Side-chain requirements of a minibinder against whitefly SP11.6

The target was SP11.6, a protein of the whitefly Bemisia tabaci. Its binding site spanned several strands, their neighbouring loops and the N-terminal segment.

Target sequence: MLWPDFQEADGWRATIYDDVQHGKTLETLSGGPCQEPKGYNNDKASSINTWGGCVVIYSDYMCKGTNKTMKPGSPHHKDFKLLHFDNVLSSIGPCP

Starting sequence of the 94-residue minibinder: DLLGEVNINLKTGQISISSKEIERVMEGFKKEIKNLIFELAKTKSAEETARIIFLKVREILIKNISKNLEFKPFLGKDQDGDYMLNITVVIIPQ

Structure prediction before any mutation:
Amino acid sequence: MLWPDFQEADGWRATIYDDVQHGKTLETLSGGPCQEPKGYNNDKASSINTWGGCVVIYSDYMCKGTNKTMKPGSPHHKDFKLLHFDNVLSSIGPCP
Amino acid sequence: DLLGEVNINLKTGQISISSKEIERVMEGFKKEIKNLIFELAKTKSAEETARIIFLKVREILIKNISKNLEFKPFLGKDQDGDYMLNITVVIIPQ
């Protein structure tokens, strides 16, 4: 056996990227009512991959401030400038 | 200790990395990995392709960084339906 099966998501999962079109990975966040990027990754994200799920991204810590829903079919997930959300992402949480 | 993440789009071969150390090593292998993805896609499912690509990336990083690494792969689809492979690389304390 070469490795265990692929991991299962426990709740939501999101990978955030410094550049548009999923360029340059910042980090992957998952699960819970609210997660915050590591300090050096705060206010840097320009795109997101939600792994087929739904999350809400927020402009302030603790899932506060301006928010946008990110899910399959949502516009502009590959370019936050088109959402007026470039370089402000400070927290992520689940969809209601 | 998290060393970094490797994200691979299994449709396009795009590789996106969070760690300068991993990026430095992987840069010399990106073309080979992209070619391997395209060749495997001719006959393999996305899951089979992902397993083979994961093993290749693991081999490269163990040989060129450290044998004391743990790897946590995750396979899913992005918002466009492309299969994506995330590999989280963790340092095992000695």
């Amino acid at each position: 056996m070469l490795w265990p099966d692929f991991q299962e998501a426990d709740g939501w999962r999101a990978t955030i990227y410094d550049d548009v079109q999923h360029g340059k990975t910042l980090e992957t966040l998952s699960g819970g009512p609210c997660q915050e990027p590591k300090g050096y990754n705060n206010d840097k994200a320009s795109s997101i991959n939600t792994w087929g799920g739904c999350v809400v991204i927020y402009s302030d810590y603790m899932c506060k401030g301006t928010n946008k829903t990110m899910k399959p079919g949502s516009p502009h997930h590959k370019d936050f400038k088109l959402l007026h959300f470039d370089n402000v992402l400070s927290s992520i949480g689940p969809c209601p | 200790d998290l060393l970094g993440e490797v994200n691979i789009n299994l449709k396009t071969g795009q590789i996106s990395i969070s760690s300068k150390e991993i990026e430095r090593v992987m840069e010399g292998f990106k073309k080979e990995i992209k070619n391997l993805i395209f060749e495997l896609a001719k006959t393999k499912s996305a899951e089979e392709t992902a397993r083979i690509i994961f093993l290749k990336v693991r081999e490269i990083l163990i040989k060129n960084i450290s044998k004391n690494l743990e790897f946590k792969p995750f396979l899913g689809k992005d918002q466009d339906g492309d299969y994506m492979l995330n590999i989280t690389v963790v340092i095992i304390p000695q």

In the starting design, the binder's first two strands lay against the target from Q21 to T28, and its second helix met target W3 and F6. Its third strand paired with the target backbone at Q7 and G52, while its fourth reached target T28 and W51. All structures and binding outcomes described here came from computer models, and none was measured. Each trial edited the best design so far, called the parent, and was compared with it.

The first trial made F74I in the third strand, where the phenylalanine rested against target Q7, A9, R13 and W51. After this edit, the binder showed a predicted loss in affinity relative to the parent. Isoleucine kept target R13 and W51 but no longer reached Q7 or A9, probably because a short, branched side chain could not span the surface covered by the ring.

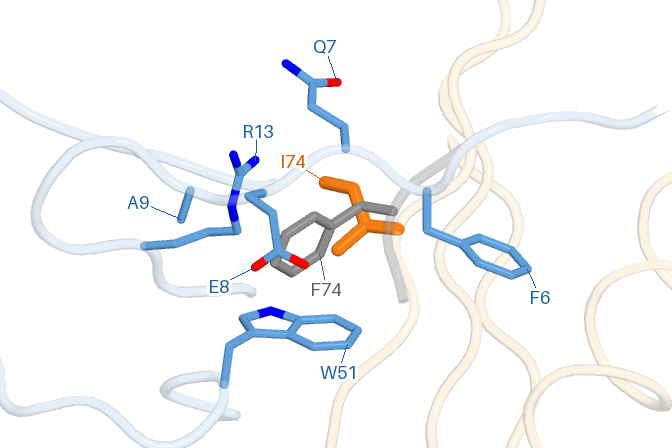
F74I is shown with target F6, Q7, A9, R13 and W51, with the old side chain gray, the new one orange and target residues blue. In every panel, a dashed line is a polar contact in that particular model; the text goes by what most predictions agree on, which may be fewer bonds.

The second trial made K77Y, further along that strand, where the lysine's backbone was hydrogen-bonded to that of target G52. The computed verdict was an equivalent binder, and the parent was retained. The backbone bond persisted, and binder N7 gained contact with target Y17. A contact made through the main chain plausibly suited either side chain.

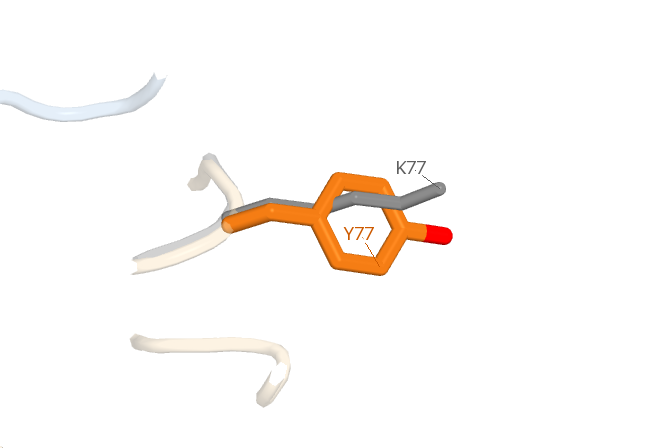
K77Y is shown with no target residue near enough to be drawn.

The third trial, F74D, returned to the ring lying against target Q7, A9, R13 and W51. This variant's binding was predicted to be far weaker than the parent's, and the complex could not be modelled reliably. Aspartate might seem a partner for target R13, but it probably sacrificed the ring's packing and placed a charge where shedding water was costly.

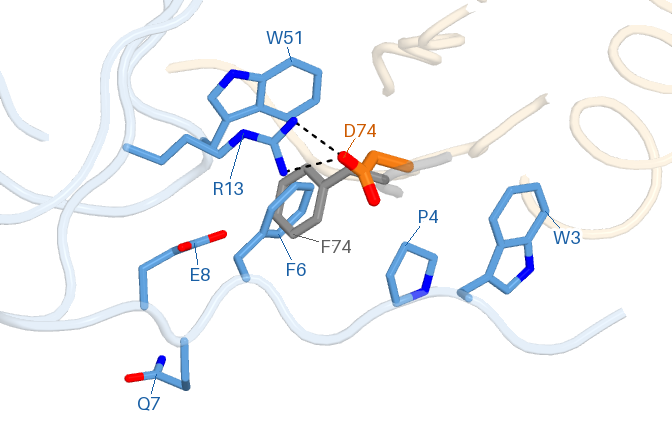
F74D is shown among target residues including F6, Q7, E8, R13 and W51.

The fourth trial, F74I/T88Y, replaced the same ring together with a fourth-strand threonine that had no lasting contact with the target. Introducing the pair lowered predicted binding. Binder I74 touched only target R13, while Y88 met target T28, and hydrogen bonds from binder N7 and S16 shifted. The added tyrosine contact apparently did not make up for losing the phenylalanine.

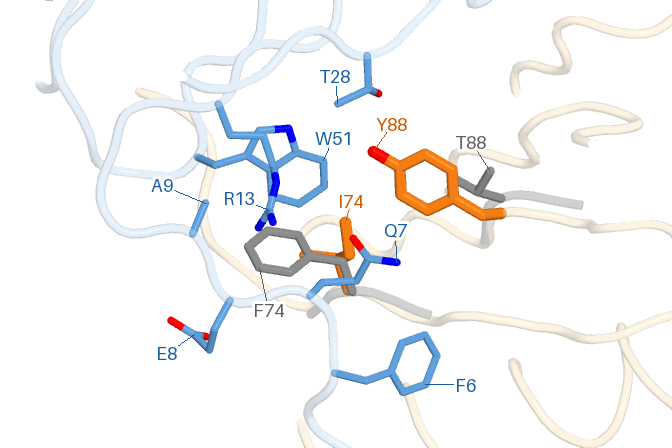
F74I/T88Y is shown with target Q7, A9, R13, T28 and W51.

The fifth trial made N86Q in the fourth strand, where the asparagine hydrogen-bonded to target T28 and lay against W51. After the edit, the binder showed a predicted gain in affinity and became the parent. Glutamine preserved those contacts and added hydrogen bonds to target R13 and T15, suggesting that an extra methylene brought the amide within their reach. Elsewhere, binder Q14 and S16 gained bonds to the backbone of target H22, and binder L55 met target P4.

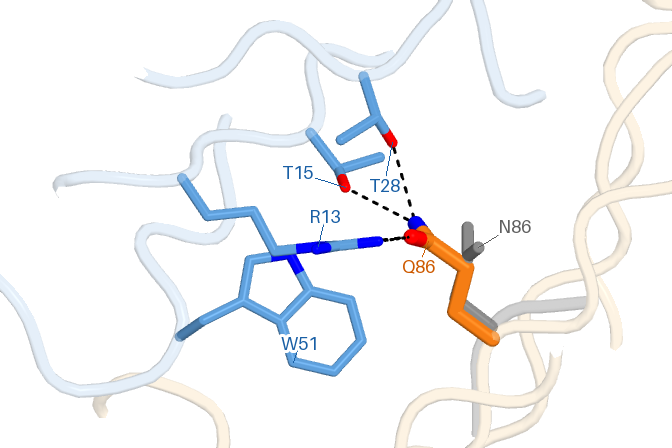
N86Q is shown with target R13, T15, T28 and W51.

The sixth trial, S18A/R58K, changed a loop serine resting on target T25 and a second-helix arginine that only grazed target M1. The prediction was an impaired binder. A18 still touched target T25, and K58 made no persistent contact. Binder E5 lost its packing against target T25 and E27, and binder Q14 its bond to target H22. The first two strands may have shifted, although neither edit was tested alone.

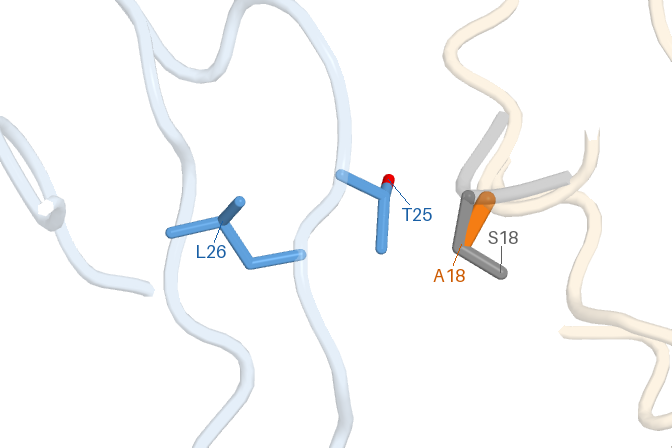
S18A is shown with target T25 and L26.

The seventh trial made E5S/D78M. Binder E5, in the first strand, lay against target T25, E27 and T28 and hydrogen-bonded to the backbone and side chain of T28, while D78, in the third strand, touched target H22. Modelled binding was far weaker than the parent's, with no dependable placement of the binder. Serine was perhaps too short to keep the glutamate's bonds, but the methionine could also have contributed.

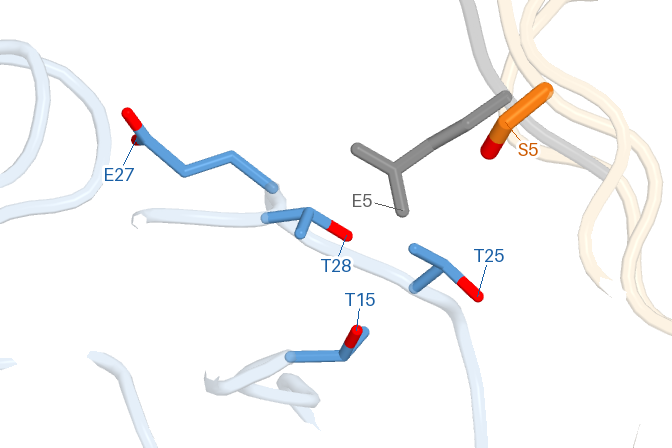
E5S is shown with target T15, T25, E27 and T28.

The eighth trial, E5K/G76W, again replaced the glutamate bonded to target T28, along with a third-strand glycine in marginal contact with target W51. Introducing these edits sharply lowered predicted binding and left the bound arrangement uncertain. A lysine side chain cannot accept hydrogen bonds as glutamate does, and tryptophan may have found no room beside target W51. Either could have accounted for the loss.

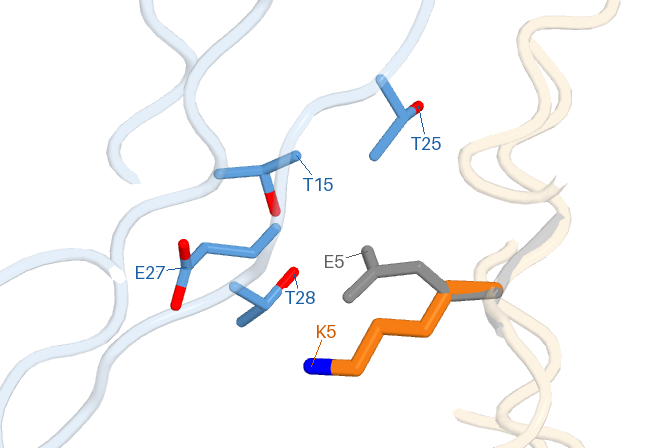
E5K is shown with target T15, T25, E27 and T28, with the variant superimposed on the parent's pose.

The ninth trial, A50D/K77G, changed a second-helix alanine set against target F6 and the lysine whose backbone paired with target G52. After these edits, the binder showed a large predicted loss in affinity, and no trustworthy complex emerged. A carboxylate beside an aromatic face is generally unfavourable, and glycine may have loosened the strand, but their effects could not be separated.

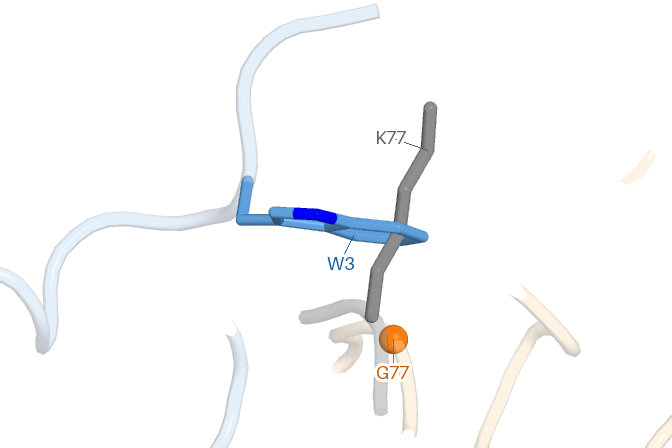
K77G is shown with target W3.

The tenth trial made F54L in the second helix, where the parent's phenylalanine leaned on target P4. The computed verdict was an equivalent binder, so the parent stood. Leucine also reached target P4, although binder L55 lost its contact there. This position seemed not to need an aromatic ring.

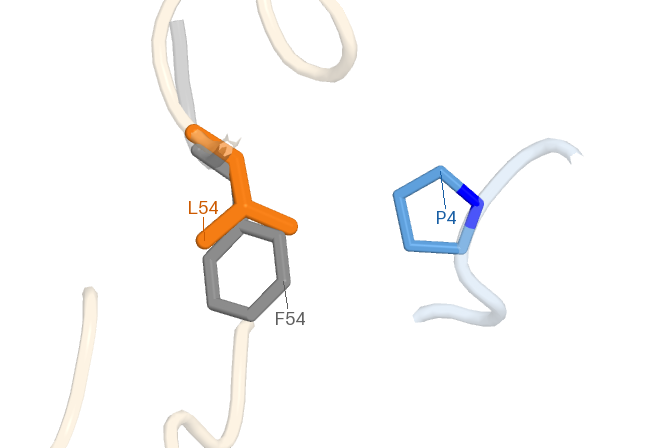
F54L is shown with target P4.

The eleventh trial, L55V/R58K, altered the neighbouring leucine on target P4 and the arginine that brushed target M1. The variant's expected binding was on par with the parent's, and it was not carried forward. V55 touched target W3 instead, and K58 again had no stable partner. Tolerance of R58K here suggested, without proving, that S18A had caused the loss in the sixth trial.

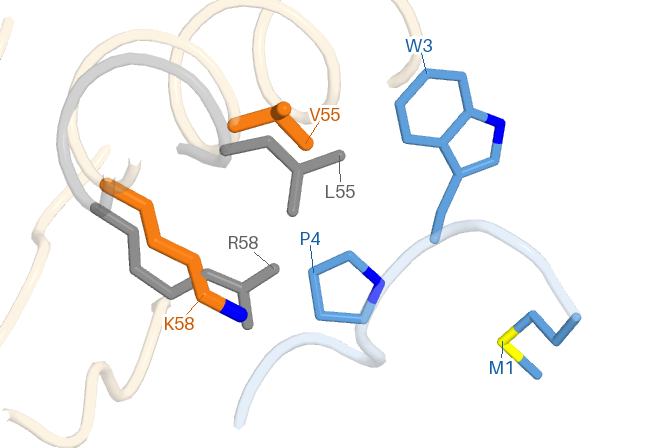
L55V/R58K is shown with target M1, W3 and P4.

The twelfth trial made E47L, at a second-helix glutamate lying against target F6. Introducing leucine lowered predicted binding. The contact with target F6 remained, but binder R51 and Q14 lost their hydrogen bonds to the backbones of target P4 and H22, respectively. The glutamate may have helped orient R51, a helical turn away, which a nonpolar side chain would do less well.

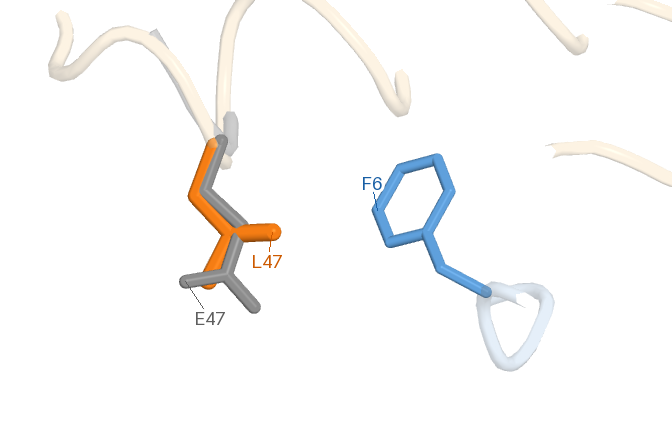
E47L is shown with target F6.

The thirteenth trial made F74L/Q79L. In the parent, F74 contacted target Q7, E8, A9, R13 and W51, while the loop residue Q79 touched target N49, T50, P72 and H77 and bonded to the T50 backbone. The prediction was a severely impaired binder. L74 lost target E8 and A9, and L79 exchanged target N49 for K71 and gave up the hydrogen bond. Binder Q86 also lost its bond to target R13. The earlier replacements of F74 made removal of the ring a likely cause, though Q79L may have added to it.

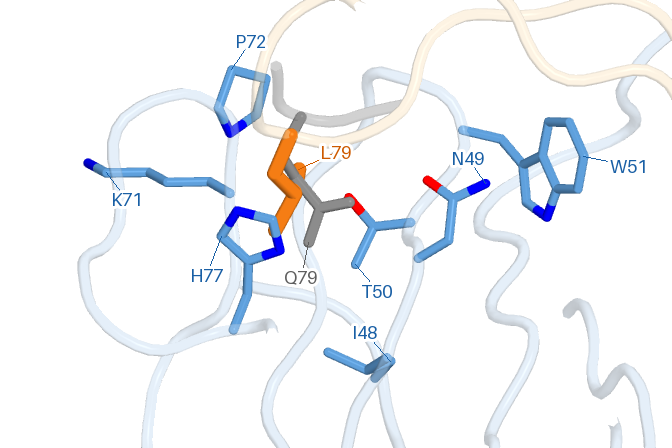
Q79L is shown with target N49, T50, K71, P72 and H77.

The fourteenth trial made L2A/S16M. Binder L2, in the first strand, had no consistent target contact. S16, in the second, touched target Y17 and hydrogen-bonded to the backbones of target H22, K24 and T25, as well as the T25 side chain. Binding was computed to be far weaker than the parent's, and the binder could not be placed with confidence. Methionine probably disrupted a close polar fit around the hydroxyl, although L2A might have disturbed the binder's own fold.

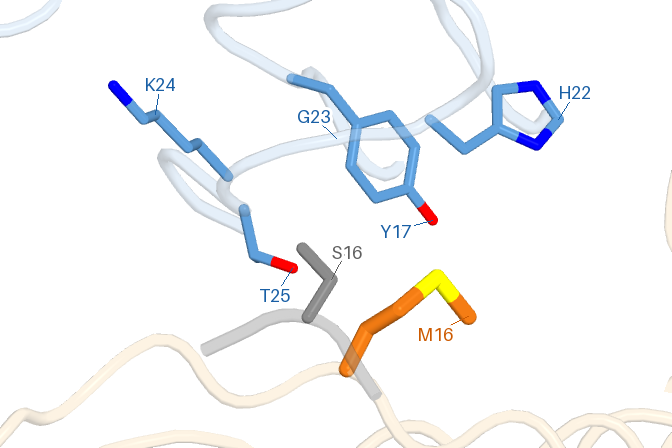
S16M is shown with target Y17, H22, G23, K24 and T25.

The fifteenth trial, K20D/T88M, changed residues in the first helix and fourth strand, neither of which steadily touched the target. After these edits, the binder showed a predicted gain in affinity and became the parent. D20 formed a salt bridge with target K24, M88 made no lasting contact, and binder L55 lost contact with target P4. Replacing a positive charge with a negative one near that lysine was the most evident explanation, but a contribution from T88M could not be excluded.

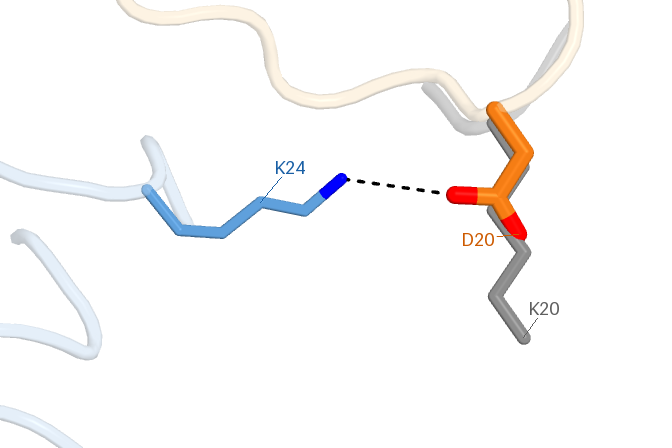
K20D is shown with target K24.

The sixteenth trial made F54L/Q79A. In this parent, F54 only skimmed target P4, while Q79 still contacted target N49, T50, P72 and H77 and bonded to the T50 backbone. Introducing the pair raised predicted binding, and both edits were kept. L54 settled against target P4, A79 retained only target H77, and binder D80 lost a hydrogen bond to that histidine. These contacts did not readily explain the gain. F54L alone had been neutral in an earlier parent, which pointed tentatively to Q79A or to the combination.

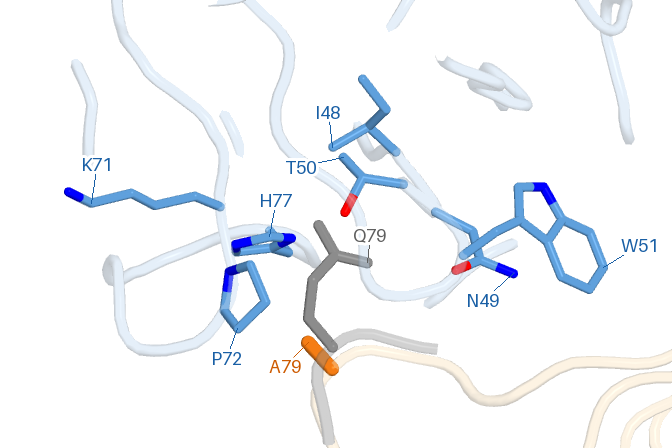
Q79A is shown with target N49, T50, P72 and H77.

This last variant, carrying K20D/F54L/Q79A/N86Q/T88M, was the best design overall. It was predicted to bind far better than the starting design, and its interface was modelled with confidence.

Final sequence: DLLGEVNINLKTGQISISSDEIERVMEGFKKEIKNLIFELAKTKSAEETARIILLKVREILIKNISKNLEFKPFLGKDADGDYMLQIMVVIIPQ

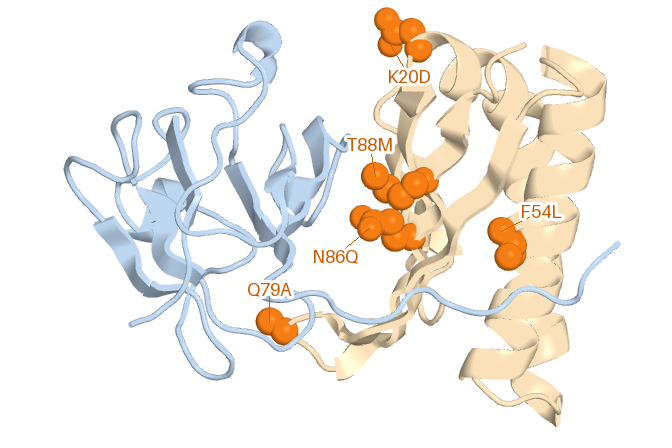
The whole final complex is shown with the target pale blue, the binder pale orange and the side chains that differ from the start as orange spheres.

Taken together, the predictions favoured an aromatic contact flanked by well-fitted polar groups. At binder position 74, phenylalanine covered target Q7 to A9, R13 and W51, and every variant lacking it fared worse. At binder position 86, glutamine was preferred to asparagine, apparently for its reach to target R13 and T15 as well as T28. The best designs also kept binder E5 bonded to target T28, the small hydroxyl of S16 against the target backbone from H22 to T25, and S18 beside target T25. The evidence for those residues came from paired edits, as did that for an acidic residue at binder position 20 facing target K24.

Around target F6, the predictions favoured keeping binder E47 and, less certainly, A50. There was more latitude at binder positions 54 and 55, where smaller hydrophobic residues served, at 77, which accepted tyrosine, and at 79, where alanine sufficed in the final design. They argued against aliphatic or acidic residues at binder position 74 and leucine at 47. With the caution due to paired edits, they also argued against serine or lysine at 5, bulk at 16 or 76, a negative charge at 50 and glycine at 77.